# Reshaping a nanobody against a cyanobacterial STAS domain

The target is a STAS domain-containing protein from Cyanophyceae.

Target sequence: MTPSYIFEPTSGILSTNDAPDLLYWVSSSLDSGANFLLVDLAQITRIDSSGLGTLMIACNRVRRAGGTLALCSLNSQTQMQIERAGLLEKFDIYTDRREFESFISGDDDLNRYAF

Starting nanobody (numbered sequentially, not by an antibody scheme): QVQLQESGGGLVAAGGSLRLSCAASGNVRNIKIMGWYRQAPGKERELVASISLLLNAKYADSVKGRFTISRDNAKNTVYLAMASLKPEDTAVYYCAALQRRGYDVSTGDVNVTVYWGQGTQVTVSS

In silico complex, binder last:
Amino acid sequence: MTPSYIFEPTSGILSTNDAPDLLYWVSSSLDSGANFLLVDLAQITRIDSSGLGTLMIACNRVRRAGGTLALCSLNSQTQMQIERAGLLEKFDIYTDRREFESFISGDDDLNRYAF
Amino acid sequence: QVQLQESGGGLVAAGGSLRLSCAASGNVRNIKIMGWYRQAPGKERELVASISLLLNAKYADSVKGRFTISRDNAKNTVYLAMASLKPEDTAVYYCAALQRRGYDVSTGDVNVTVYWGQGTQVTVSS
Repeated sequence: MTPSYIFEPTSGILSTNDAPDLLYWVSSSLDSGANFLLVDLAQITRIDSSGLGTLMIACNRVRRAGGTLALCSLNSQTQMQIERAGLLEKFDIYTDRREFESFISGDDDLNRYAF
Repeated sequence: QVQLQESGGGLVAAGGSLRLSCAASGNVRNIKIMGWYRQAPGKERELVASISLLLNAKYADSVKGRFTISRDNAKNTVYLAMASLKPEDTAVYYCAALQRRGYDVSTGDVNVTVYWGQGTQVTVSS
């Protein structure tokens, strides 16, 4: 069961074919007031250039609304593809859904990192 | 690089109120947790309150019910409303921000940095 603030594409190769569902989900989420969104790439083995473009459009829309679009569950290939495009620093990247939820909710203790 | 600027400190009589503000500037992307620490002379710096991106707040027991933390995500600013102030609340109050700088899938490393403000003095007279 996927929470509404998480989008998990199932296409295997993230491409422009994912754009309608991804961008609709972004727009619907922003309209509902949810500004902290996550794309879970657990089922994605590769991202082509059109898929990267789609992620950037989605990320920019959320950022303009005052929120954050994060990614999680990257594998080595998808990380390399983002890095080669010079986009690695454009995304907030988490290990998995739990890590994202922990940082967003504040379950982590600030003291753990301060000292 | 993130700079944190506190304001709102000062001298107040016991029972009084103050509101601290802390604005983050610079590369403010991915600031996940903001909070307030305080340090009285001869004591260790202690967490007073923290607040997440989803506005979930945590408080030290000594201030619960008297202090309220809040956060404006659009302005990257955190506030501490302090009420029913006591002489033991006298301290330098520091703003802190936890920024998540990245994650490397191949190593599993999570990079976090905590930034600190310069501090603002709060003095509560009896």

All structures and binding changes described here are computational predictions, not experimental observations.

## 1. Arg29Leu and Val105Ile

With Arg29Leu in CDR1 and Val105Ile in CDR3, the candidate scored about level with the starting design, which remained the current lead. Arg29 had sat near the target's like-charged Arg63, and leucine packed against that residue instead. Ile105 reproduced valine's contacts with target Leu74, Asn75 and Gln79. The contacts did not explain why removing a likely repulsion brought no net gain.

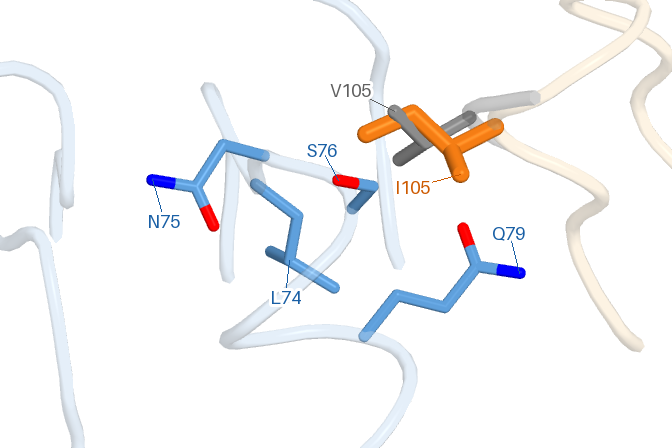
Val105Ile beside target Leu74, Asn75, Ser76 and Gln79, with the old side chain gray, the new one orange and target residues blue. Dashes in these pictures mark polar contacts in a single prediction; a bond that most other predictions lack is treated as absent in the text.

## 2. Leu54Arg and Tyr103Val

Leu54Arg in CDR2 and Tyr103Val in CDR3 improved the modelled interface, and both entered the current lead. Arg54 kept leucine's packing on target Phe36 and Ile104 and added a salt bridge to Glu101, as suits a long side chain with a charged tip. Val103 gave up tyrosine's hydrogen bond to target Thr95 and rested on the strand residues Ile93 and Tyr94. Either replacement could have supplied the gain.

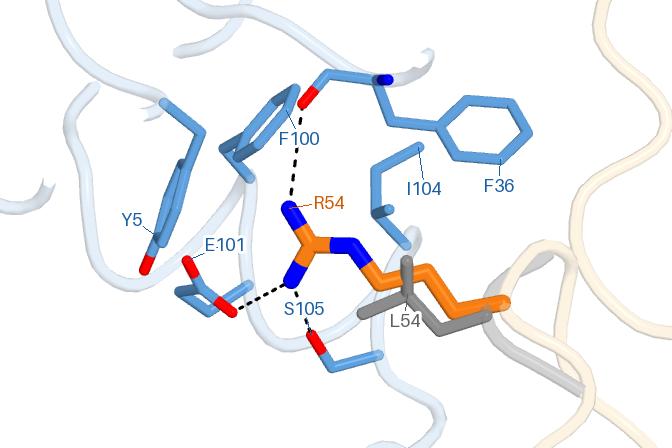
Leu54Arg with target Phe36, Glu101, Ile104 and Ser105.

## 3. Leu53Asp and Leu98Ile

The candidate carrying Leu53Asp in CDR2 and Leu98Ile in CDR3 scored below the current lead. Leu53 had packed on target Phe36, which aspartate only grazed. Ile98 retained target Leu110 and Tyr113 but lost Phe103, as did the binder's Val110 and Val112. Thinner hydrophobic packing at either site was a plausible cause.

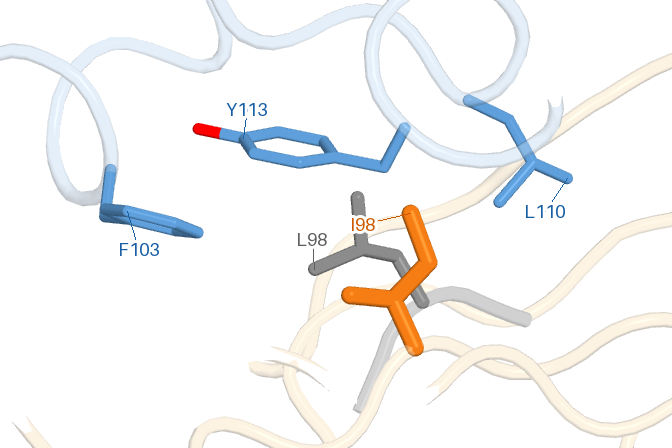
Leu98Ile with target Phe103, Leu110 and Tyr113.

## 4. Val103Ala

The modelled interface deteriorated with Val103Ala in CDR3. Alanine made a backbone hydrogen bond with target Ile93 but lost valine's packing on Ile93 and Tyr94. A lone methyl group was probably too small to cover this stretch of strand.

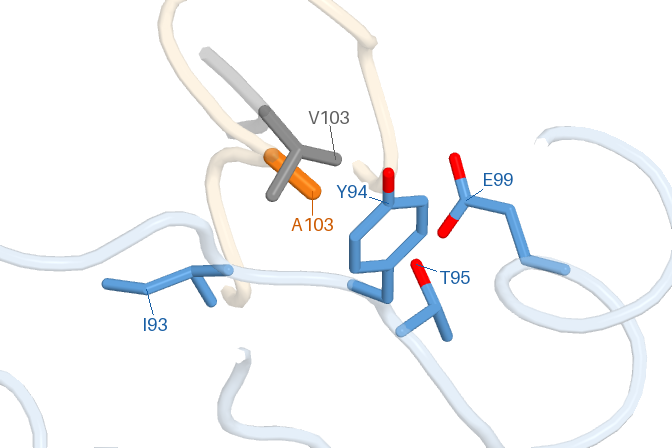
Val103Ala with target Ile93, Tyr94, Thr95 and Glu99.

## 5. Lys58Asp and Arg100Ser

Lys58Asp in CDR2 and Arg100Ser in CDR3 together scored far below the current lead. No reliable binding arrangement emerged, so only the old contacts offered clues. Lys58 had donated hydrogen bonds to the target backbone at Gly106 and Asp107, which an aspartate side chain could not do. Arg100 had formed salt bridges with target Asp92 and Glu99, hydrogen-bonded to the Ile93 backbone and packed on Tyr94 and Phe103. Both replacements made the binder less positive opposite an acidic surface.

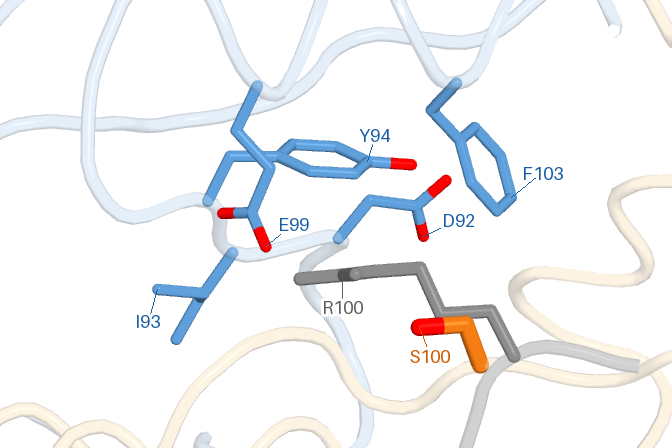
Arg100Ser with target Asp92, Ile93, Tyr94, Glu99 and Phe103.

## 6. Arg29Leu

On its own, Arg29Leu scored above the current lead and was carried forward. Leucine removed the positive charge near target Arg63 and packed on both Arg63 and Lys90. These helical residues have long hydrocarbon stems, so a nonpolar neighbour probably gained contact without repelling them.

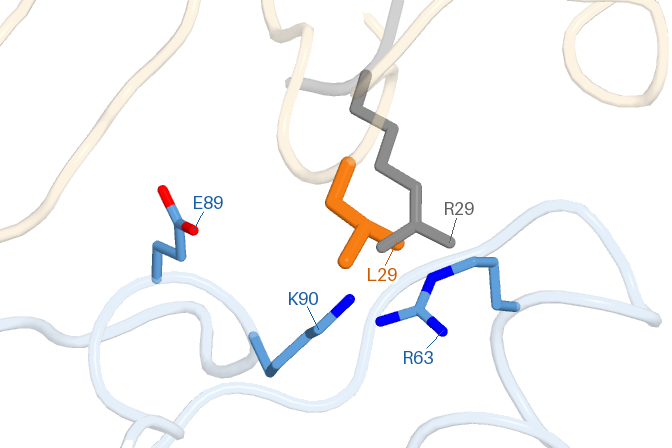
Arg29Leu with target Arg63, Glu89 and Lys90.

## 7. Asn27Ser and Ser50Val

Combining Asn27Ser in CDR1 with Ser50Val in CDR2 made the modelled interface deteriorate sharply. The candidate could not be placed on the target with confidence. Asn27 had made no lasting contact, whereas Ser50 had lain against target Leu110. Branched valine may have crowded that spot, although its effect was not isolated.

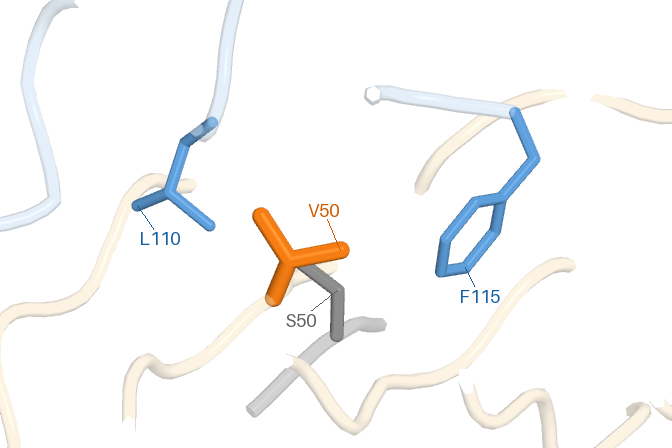
Ser50Val with target Leu110 and Phe115.

## 8. Leu98Gln and Gly102Glu

Two CDR3 replacements, Leu98Gln and Gly102Glu, scored far below the current lead. Polar Gln98 kept target Tyr113 but lost Leu110. Where glycine had made no stable contact, Glu102 packed on target Ile93 and hydrogen-bonded to Thr95, but brought a negative charge near Glu99. The binder's Val103 also lost its strand packing. Repulsion and lost hydrophobic contact probably outweighed the additions.

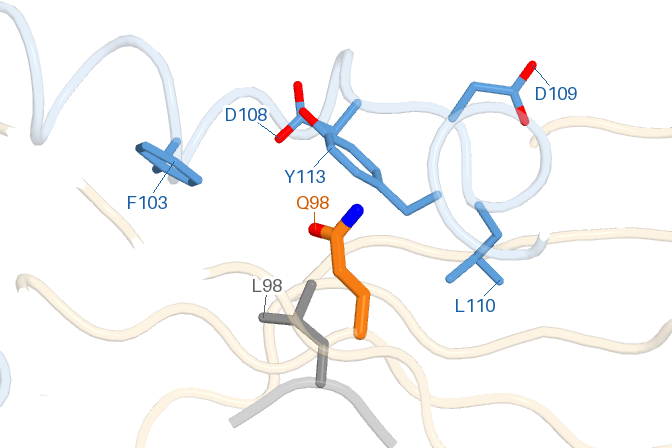
Leu98Gln with target Phe103, Leu110 and Tyr113.

## 9. Asn56Arg

Asn56Arg in CDR2 left the candidate scoring below the current lead. Asparagine had hydrogen-bonded to the backbone of target Ser105, while arginine merely brushed Ser105 and Asp107 and formed no salt bridge. The binder's Leu29 also lost contact with target Arg63. Adding positive charge near an acidic loop was apparently not enough.

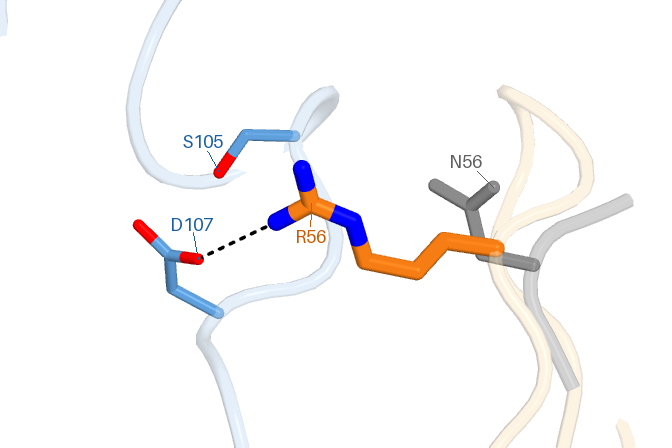
Asn56Arg with target Ser105 and Asp107.

## 10. Asn27Gly and Asn56Ser

With Asn27Gly in CDR1 and Asn56Ser in CDR2, the modelled interface deteriorated. Neither residue at position 27 engaged the target steadily. Ser56 lost asparagine's hydrogen bond and only skimmed target Ser105 and Gly106. Serine may have been too short, or glycine may have loosened CDR1.

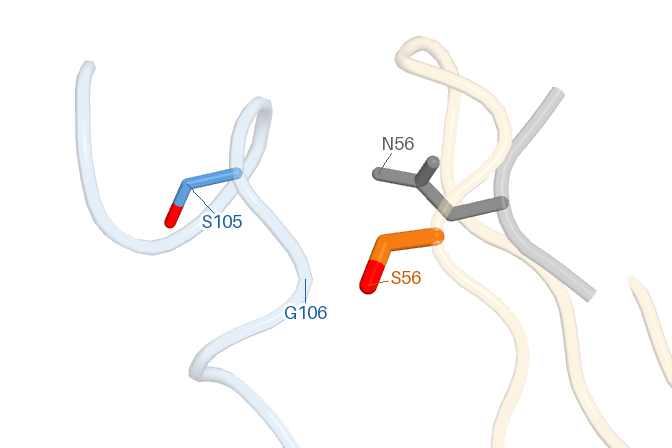
Asn56Ser with target Ser105 and Gly106.

## 11. Val105Ile

Val105Ile in CDR3 scored above the current lead and was kept. The contacts did not explain this: isoleucine still packed on target Gln79 but lost the backbone hydrogen bond to it and the contact with Leu74. The binder's Asn56 also lost its hydrogen bond, so that bond was not essential. The two replacements of candidate 1 had now each helped singly, in a binder that also carried Arg54 and Val103.

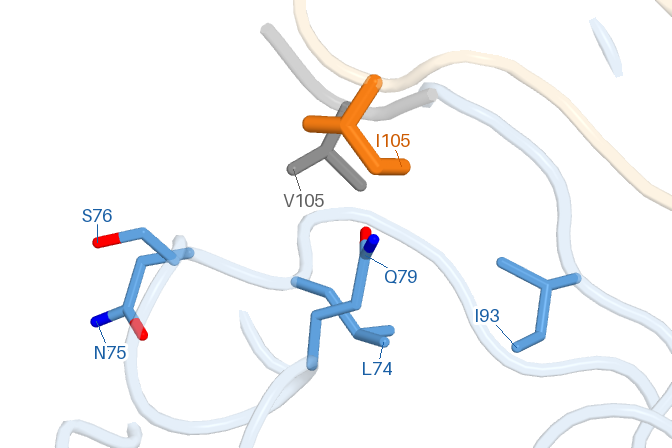
Val105Ile with target Leu74, Asn75, Ser76, Gln79 and Ile93.

## 12. Ile33Val and Leu53Gly

The modelled interface deteriorated greatly with Ile33Val in CDR1 and Leu53Gly in CDR2. Val33 kept target Leu110 but no longer reached Asp108. Leu53 had packed on target Phe36, Thr68 and Phe103, whereas glycine made only glancing contact with Phe36. Both replacements removed hydrophobic bulk, and new packing by the binder's Ala96, Leu98 and Arg100 apparently could not compensate.

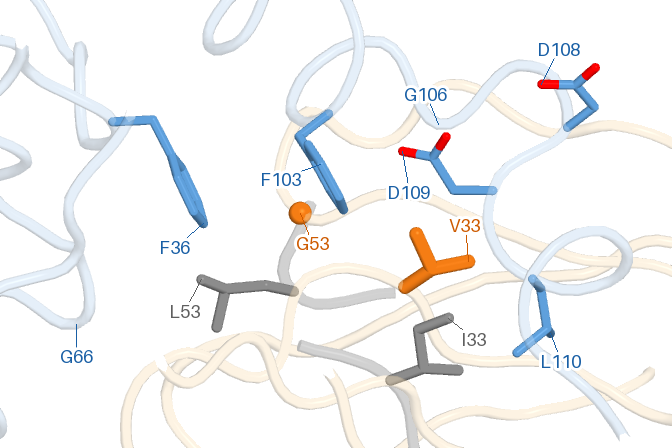
Leu53Gly and Ile33Val with target Phe36, Phe103, Asp108 and Leu110.

## 13. Leu53Met and Leu55Gly

The CDR2 pair Leu53Met and Leu55Gly improved the modelled interface, and this candidate became the current lead. Methionine kept target Phe36 and reached Gly67 in place of Thr68 and Phe103. Position 55 had no persistent target contact before or after, while the binder's Ile105 gained packing on target Asn75. Flexible methionine may have fitted better, or glycine may have relaxed the loop.

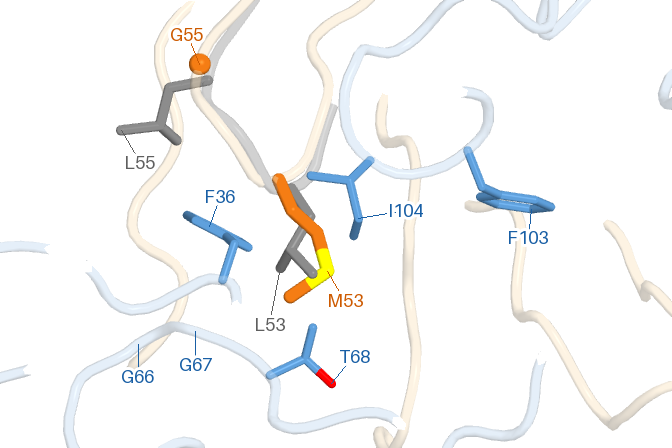
Leu53Met and Leu55Gly with target Phe36, Gly67, Thr68 and Phe103.

## 14. Asn56Pro and Arg101Ser

Asn56Pro in CDR2 with Arg101Ser in CDR3 scored well below the current lead, by a large margin. Proline, like the asparagine before it, made only faint contact with target Ser105, but Ser101 lost arginine's salt bridge to target Glu89. The binder's Met53 and framework Asn73 also lost hold of the target loop at Gly66 and Gly67. The missing charge pair, a CDR2 distorted by proline, or both could have been responsible.

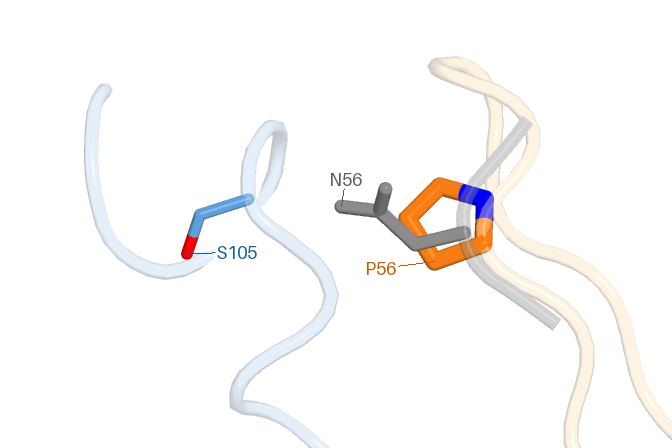
Asn56Pro beside target Ser105.

## 15. Arg100Gly and Ile105Arg

After Arg100Gly and Ile105Arg, both in CDR3, the modelled interface deteriorated severely. The prediction gave no dependable arrangement of the complex. Glycine removed the side chain that had engaged target Ile93, Tyr94 and Glu99, while arginine put a long, charged group where isoleucine had packed on Asn75 and Gln79. The result echoed candidate 5, though Arg100 was not replaced alone in either.

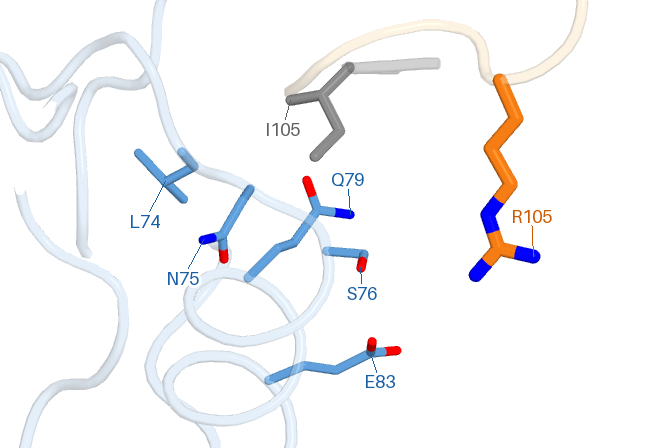
Ile105Arg, laid onto the earlier design's pose, with target Leu74, Asn75, Gln79 and Glu83.

## 16. Arg100Lys

Arg100Lys in CDR3 scored below the current lead. Lysine kept the contacts with target Ile93 and Tyr94 and added Phe103, but formed its salt bridge with Asp92 instead of Glu99. Elsewhere, the binder's Met53 and Ile105 each lost a packing contact. Since the charge was unchanged, arginine's reach and flat guanidinium group probably mattered.

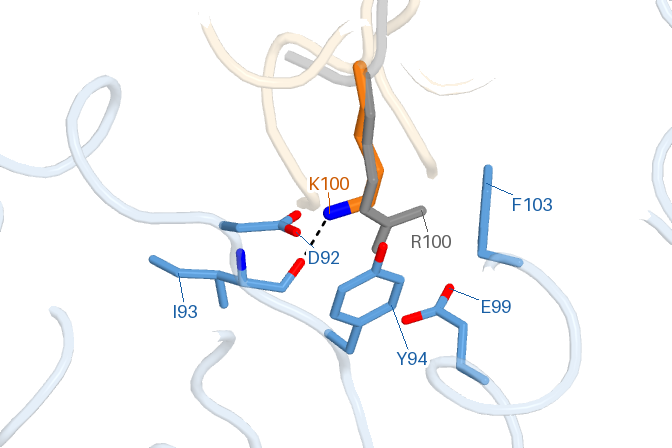
Arg100Lys with target Asp92, Ile93, Tyr94, Glu99 and Phe103.

## What this target wants from a binder

The best design was candidate 13, carrying Arg29Leu, Leu53Met, Leu54Arg, Leu55Gly, Tyr103Val and Val105Ile. It scored far above the start, and its interface was predicted with moderate confidence.

Final sequence: QVQLQESGGGLVAAGGSLRLSCAASGNVLNIKIMGWYRQAPGKERELVASISMRGNAKYADSVKGRFTISRDNAKNTVYLAMASLKPEDTAVYYCAALQRRGVDISTGDVNVTVYWGQGTQVTVSS

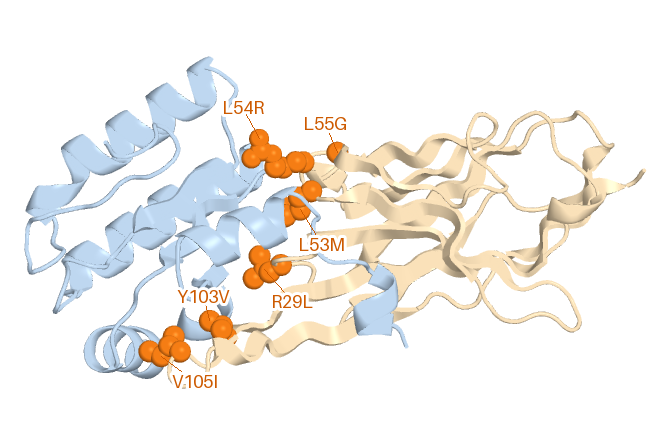
The whole final complex, with the target pale blue, the binder pale orange and side chains that differ from the start as orange spheres.

The predictions favored positive binder residues that reached acidic partners: Arg100 with target Glu99, Arg101 with Glu89, and the untested Lys32 with Asp92. Arg100 had the clearest support, since even lysine scored below it. Beside target Arg63 and Lys90, they favored nonpolar leucine at binder position 29.

They also favored hydrophobic coverage: Met53 and the stem of Arg54 on target Phe36, Val103 on Ile93 and Tyr94, Ile105 on Asn75 and Gln79, and Ile33 and Leu98 on Leu110. The binder's framework residues Tyr37, Leu47 and Trp116 covered the target's C-terminal segment, but were never varied.

The predictions argued against alanine at binder position 103 and against replacing Asn56, despite its faint final contact. Less certainly, because these replacements came in pairs, they disfavored acidic residues at 53, 58 or 102, lost bulk at 33 or 53, a polar residue at 98, added bulk at 50, and removing the arginines at 100 or 101.